Client: A tryptophan on one of the target's strands lies in the site my minibinder covers. The target is a PemK/MazF family toxin from a type II toxin-antitoxin system of Halobacteria.

Target sequence: MEAYARGDVVWHPAPFRDGGRPYIILSDDQHPFYGEEYMVAGVTTTGRDRAIELTPERWAEGGAPKRSWASPWYILTLKHATITDRLGQLTPTATDQIAQEITQLIGVDSR

Starting binder, 77 residues: NEDEDPFFFSAADFREWPAFNRLVGPLLRLFIRKYPDASQEERDFMHVVIMEAARINPDYEVVRRRADRVVRRRLAQ

Folding the sequences together gives this model.
């Protein structure tokens, strides 16, 4: 019932495969649909340029059982009902770093 | 070829995640703090050794002692 917090890493089951996808919650209670929908970034097992490795130090709670990276270019909205589990939580610093990279990739017009 | 979808994690990964969080993850963080000058290769070794010790006996103190003995020997080279 409680909403997921910014920095939470959550599990989203795959519909037709035995497994799923972890995601990092980026939004918080300033989101107009907080508690029902979340802005998230994807997590991968492949290190690519500009991805942020989820090293053990970057977790405030828990960790990942294998090397993984946040992918700032893979962002989407998830509904609360499609999330089945909370796997852990990143530090605020790590979460902010991911958000900053997303901002750089999307770009903003600063005049 | 399962790497064709790098966002996919297996059901085995998911099932192992709670056990990792209770045992392997905490120990890896402890070892990283204990050996702050370890290279990435040495950190990967720590991870493997902790995982192997936990597979044999998933008791926190047993894994910690067994893994630390192996890690200390490797880092003393």
């Amino acid at each position: 019932m409680e909403a997921y917090a910014r920095g939470d890493v959550v599990w989203h089951p795959a519909p037709f495969r035995d497994g799923g996808r972890p995601y990092i919650i980026l939004s918080d209670d300033q989101h107009p649909f907080y508690g029902e929908e979340y802005m998230v970034a994807g997590v991968t097992t492949t290190g690519r340029d500009r991805a942020i490795e989820l090293t053990p130090e970057r977790w405030a709670e828990g960790g990942a059982p294998k090397r993984s990276w946040a992918s700032p270019w893979y962002i989407l909205t998830l509904k609360h009902a499609t999330i089945t589990d909370r796997l852990g939580q990143l530090t605020p610093t790590a979460t902010d770093q991911i958000a900053q990279e997303i901002t750089q990739l999307i770009g903003v017009d600063s005049r | 070829n399962e790497d064709e979808d790098p966002f996919f994690f297996s059901a085995a990964d998911f099932r192992e995640w709670p056990a990792f969080n209770r045992l392997v993850g905490p120990l890896l963080r402890l070892f990283i703090r204990k050996y702050p000058d370890a290279s990435q290769e040495e950190r990967d070794f720590m991870h493997v050794v902790i995982m192997e010790a936990a597979r044999i006996n998933p008791d926190y103190e047993v894994v910690r002692r067994r893994a630390d003995r192996v890690v200390r020997r490797r880092l003393a080279q």

Consultant: That is W11. The binder meets it and the surrounding strands and loops mainly through its opening loop and helix 1. Every structure and binding outcome we discuss is computed, not measured.

Client: What does H47N do in the binder's helix 2?

Consultant: Predicted affinity decreases. H47 only grazes the target's P65, yet the mutant has no reliable pose. So faint a contact doesn't explain the loss.

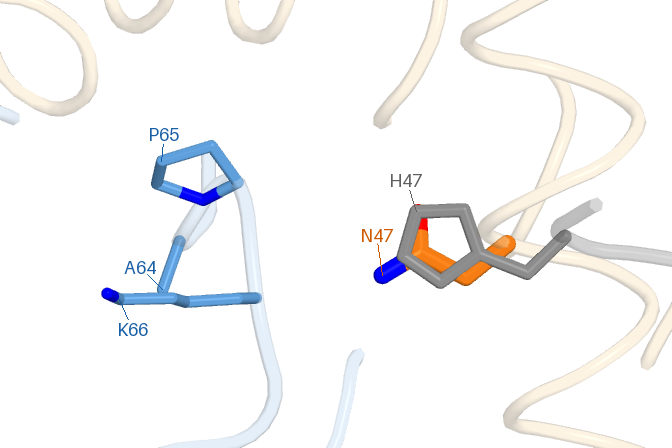
H47N near target A64, P65 and K66, with the old side chain gray, the new one orange and target residues blue. These views use one predicted model apiece and draw its polar contacts as dashes; the text goes by what most predictions agree on, which may be fewer bonds.

Client: And D13K, in helix 1?

Consultant: It lowers predicted affinity. D13 forms a salt bridge with the target's K66, and with lysine the binder cannot be placed confidently. Two positive charges probably repel where opposite ones paired.

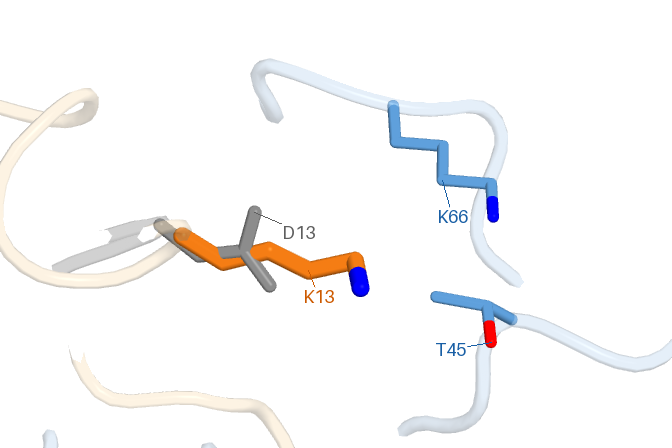
D13K beside target T45 and K66.

Client: What about M51Q, in helix 2?

Consultant: Predicted affinity increases, making this the best design so far, and Q51 is carried forward. Methionine has no lasting target contact, while glutamine brushes the target's P65. A polar group may suit this edge, though the contacts say little about why.

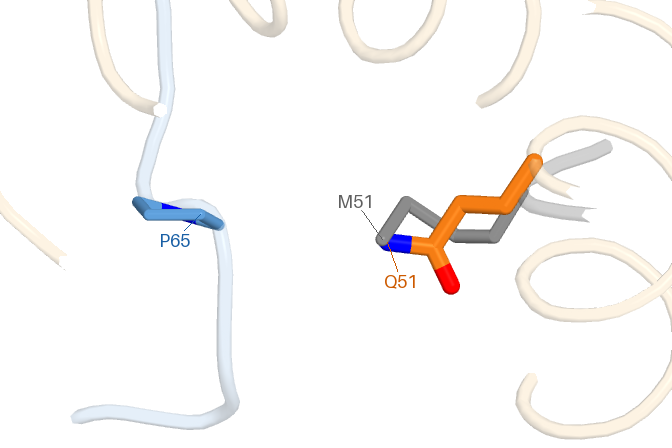
M51Q near target P65.

Client: On that background, how does F20Y fare in helix 1?

Consultant: Predicted affinity falls sharply. Both rings lie against the target's loop at G63, A64 and P65, and tyrosine adds a hydrogen bond to the A64 backbone. Elsewhere, binder Q40 loses target R67. Fitting the hydroxyl in may cost more than its bond repays.

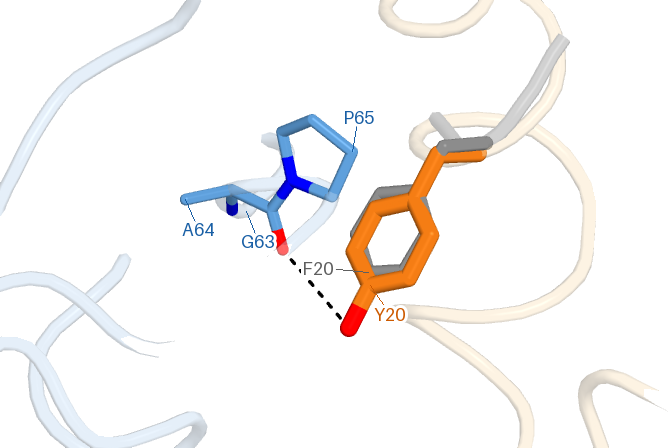
F20Y against target G63, A64 and P65.

Client: F9N, in the opening loop?

Consultant: There is a large decrease in predicted affinity. F9 nestles among the target's W11, P22, V43, T44, T45 and K66, with a backbone hydrogen bond to G20. Asparagine merely skims D18 and G19. The binder shifts: its F8 takes over the G20 bond, and its D5, P6 and F7 lose contacts. This suggests that a hydrophobic side chain here anchors the loop.

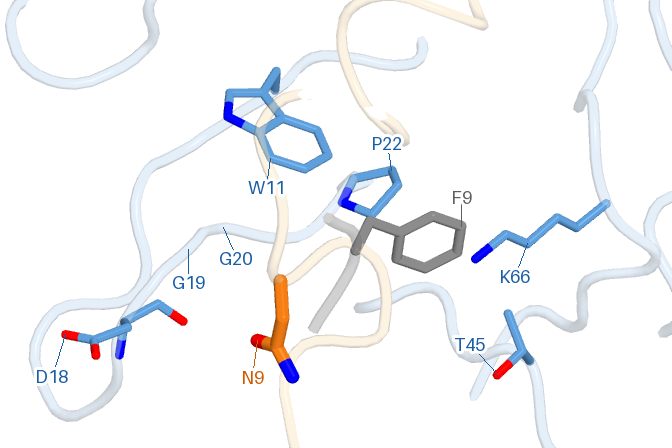
F9N among target W11, D18, G19, G20 and P22.

Client: What happens with F7E, in the same loop?

Consultant: Predicted affinity is about the same, so F7 stays. Its ring contacts the target's R21, G42, V43, T44, S71 and Y74. Glutamate instead rests on T44 and T46, bonds backbone to backbone with T45 and forms a salt bridge with R48. These polar contacts seem to offset the lost packing.

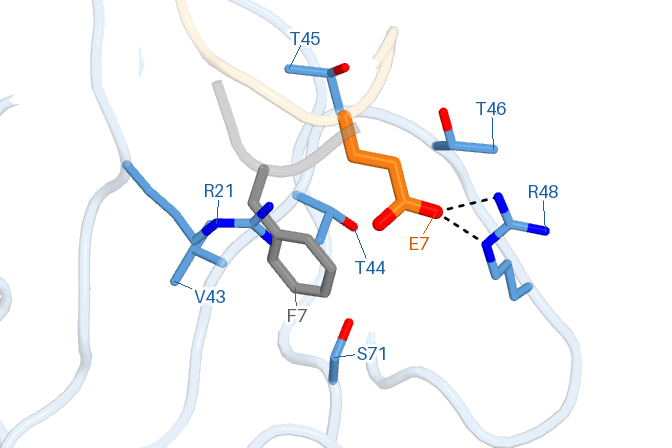
F7E with target R21, V43, T44, T45, T46, R48 and S71.

Client: How about F14K, in helix 1?

Consultant: The mutation decreases predicted affinity. F14 sits against the target's W11, D85 and L87. Lysine keeps the first two and pairs with the charge of D85, but loses L87. The salt bridge apparently cannot replace the ring's nonpolar surface.

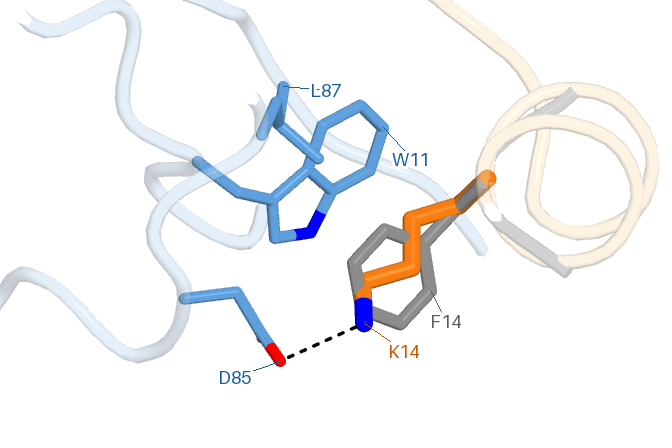
F14K beside target W11, D85 and L87.

Client: And F14L?

Consultant: Predicted affinity hardly moves, and F14 is retained. Leucine also touches target W11 and D85 without reaching L87, while binder D13 and Q40 lose some packing. Since lysine has the same neighbours and fares worse, hydrophobic character probably matters more than the L87 contact.

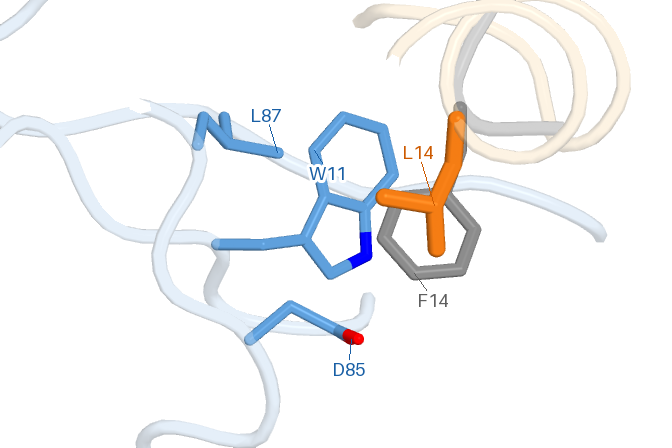
F14L beside target W11, D85 and L87.

Client: What does R55Q do in helix 2?

Consultant: It leaves predicted affinity essentially unchanged and is not kept. Neither side chain holds a contact with the target in this background.

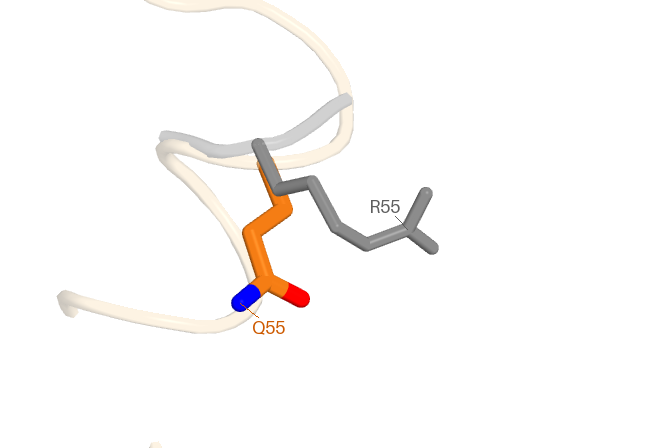
R55Q, with no target residue close enough to draw.

Client: Q40R, in the same helix?

Consultant: Predicted affinity goes down. Q40 leans on the target's R67. Arginine gains a salt bridge to target E53 but brings its positive charge close to R67, and that repulsion may outweigh the gain.

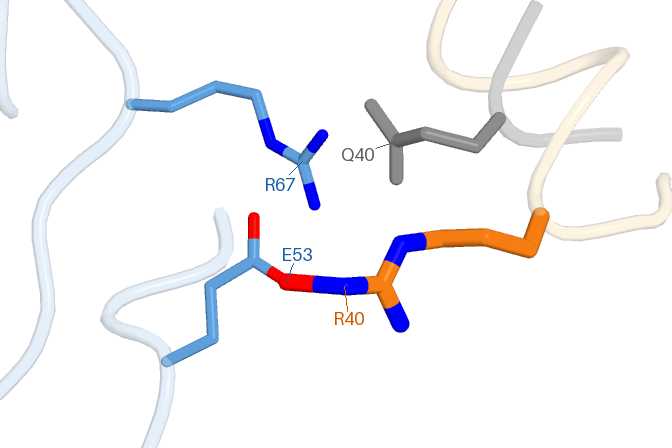
Q40R with target E53 and R67.

Client: Back in the opening loop, what about F9L?

Consultant: Predicted affinity holds level, and F9 stays. Leucine gives up several of the ring's contacts but keeps target W11 and P22 and the backbone bond to G20. Asparagine loses all of these, so they look like the essential part of the anchor.

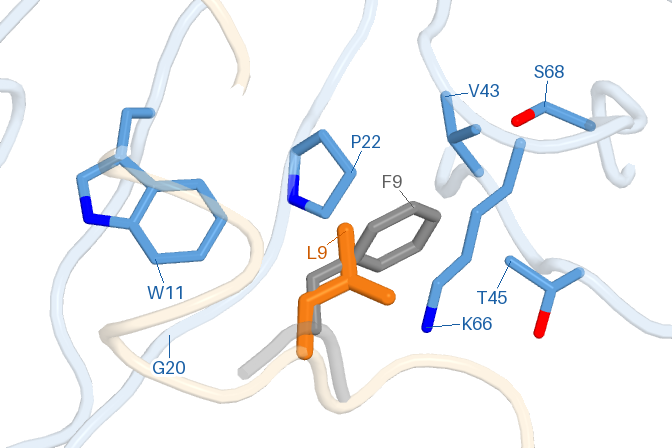
F9L among target W11, G20, P22, V43, T45 and K66.

Client: How does W17I fare in helix 1?

Consultant: Predicted affinity drops steeply. W17 spans the target's P22, A64, P65 and L87 and hydrogen-bonds to the G63 backbone. With isoleucine, no dependable pose emerges. Its smaller side chain cannot donate that bond, and either difference could be responsible.

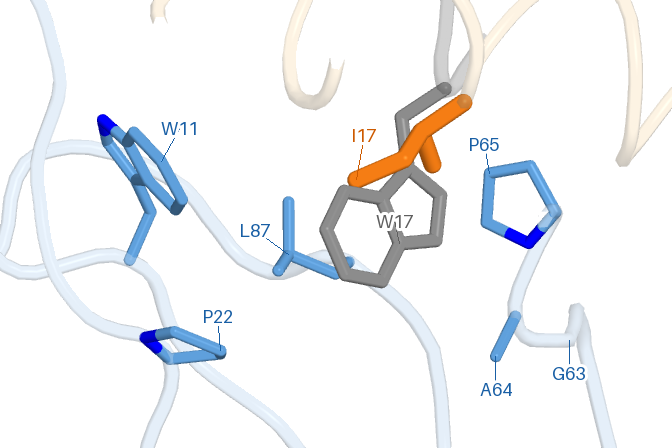
W17I among target W11, P22, G63, A64, P65 and L87.

Client: And F14V, a turn away?

Consultant: This mutant shows a large decrease in predicted affinity. Where phenylalanine covers target W11, D85 and L87, valine leaves the binder's placement uncertain. Given that leucine is tolerated, valine is probably too short, and its branching near the backbone also suits a helix less well.

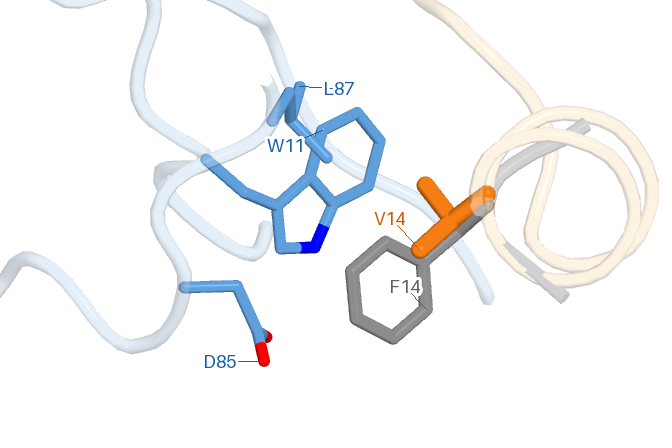
F14V beside target W11, D85 and L87.

Client: What about E2A, near the binder's N-terminus?

Consultant: No real change in predicted affinity follows, so E2 remains. It only brushes the target's K66, and alanine makes no persistent contact, so there seems little to lose.

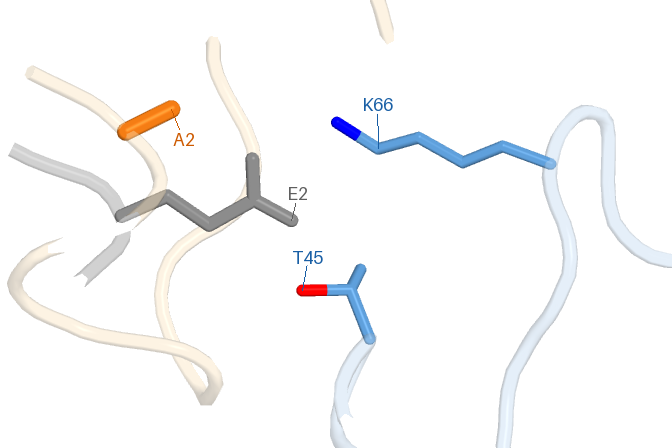
E2A near target T45 and K66.

Client: D44Q, in helix 2?

Consultant: Predicted affinity decreases. D44 lightly touches the target's R67. Glutamine packs against it more fully, but binder Q40 loses R67 and binder P6 loses its packing on target T44. Those losses, or removing a negative charge near arginine, may account for it.

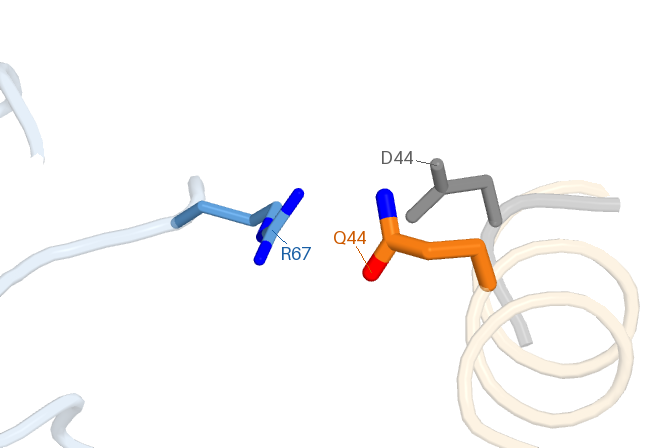
D44Q beside target R67.

Client: What does P18K do in helix 1?

Consultant: Predicted affinity increases greatly, and K18 joins Q51 in the best design so far. Proline makes no stable target contact, and lysine just reaches the target's D85 and L87. Elsewhere, binder E16 gains packing on target P65 and a salt bridge with K66, and the backbone of binder P6 bonds to target T44, while binder F9 and D13 shed some packing. Proline lacks the backbone NH that helices use, so replacing it may let helix 1 settle better. That could matter more than the lysine's own contacts.

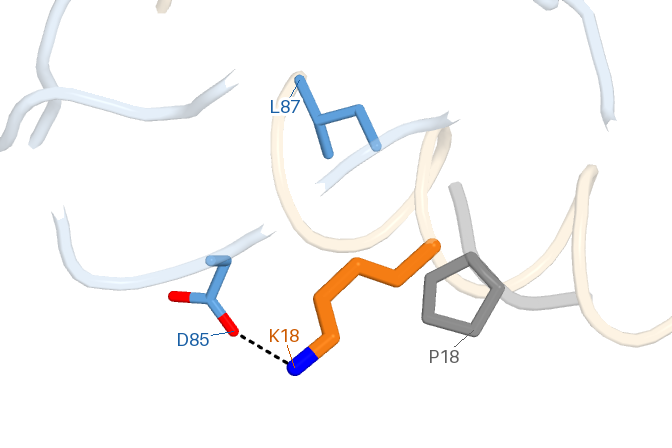
P18K near target D85 and L87.

Client: On that background, how does H47E fare in helix 2?

Consultant: It sharply reduces predicted affinity. H47 now lies along the target's W59, A60 and E61 and hydrogen-bonds to the backbones of W59 and G62. Glutamate keeps only a faint touch on W59, and binder E16, V24 and Q51 lose contacts too. It cannot donate hydrogen bonds as histidine does, and target E61 may repel it.

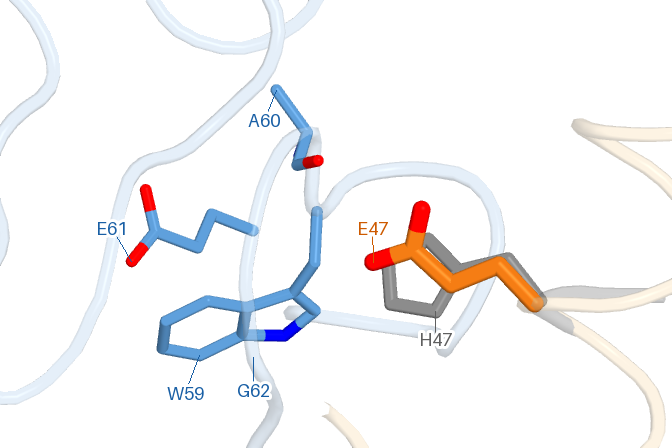
H47E against target W59, A60, E61 and G62.

Client: Which design comes out best overall?

Consultant: The one carrying M51Q and P18K. Its predicted affinity is far above the start's, and its interface is modelled with confidence.

Its sequence: NEDEDPFFFSAADFREWKAFNRLVGPLLRLFIRKYPDASQEERDFMHVVIQEAARINPDYEVVRRRADRVVRRRLAQ

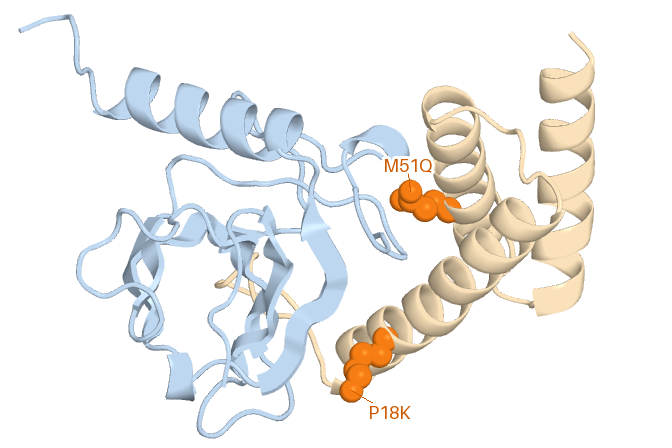
The final complex, with the target pale blue, the binder pale orange and the side chains from M51Q and P18K as orange spheres.

Client: So what does this target want from a binder?

Consultant: The predictions favor a hydrophobic core over the target's W11, P22, L87 and G63 to P65 loop. On the binder, that means phenylalanine or leucine at 9 and 14, tryptophan at 17, and phenylalanine rather than tyrosine at 20.

Around that core, they favor aspartate at 13 facing target K66, with binder E16 alongside, and histidine at 47 to bond with the target's loop backbone. Lysine is preferred to proline at 18, and glutamine to methionine at 51, where it bonds to the backbone of target P56 in the final model. Binder position 7 accepts glutamate and 2 accepts alanine. Position 55 accepts glutamine while out of contact, but R55 meets target P56, A64 and P65 in the final design, so that freedom may not carry over.

The predictions argue against asparagine at 9, lysine or valine at 14, isoleucine at 17, glutamine at 44, and asparagine or glutamate at 47. They also disfavor positive charge at 13 and 40, next to the target's K66 and R67.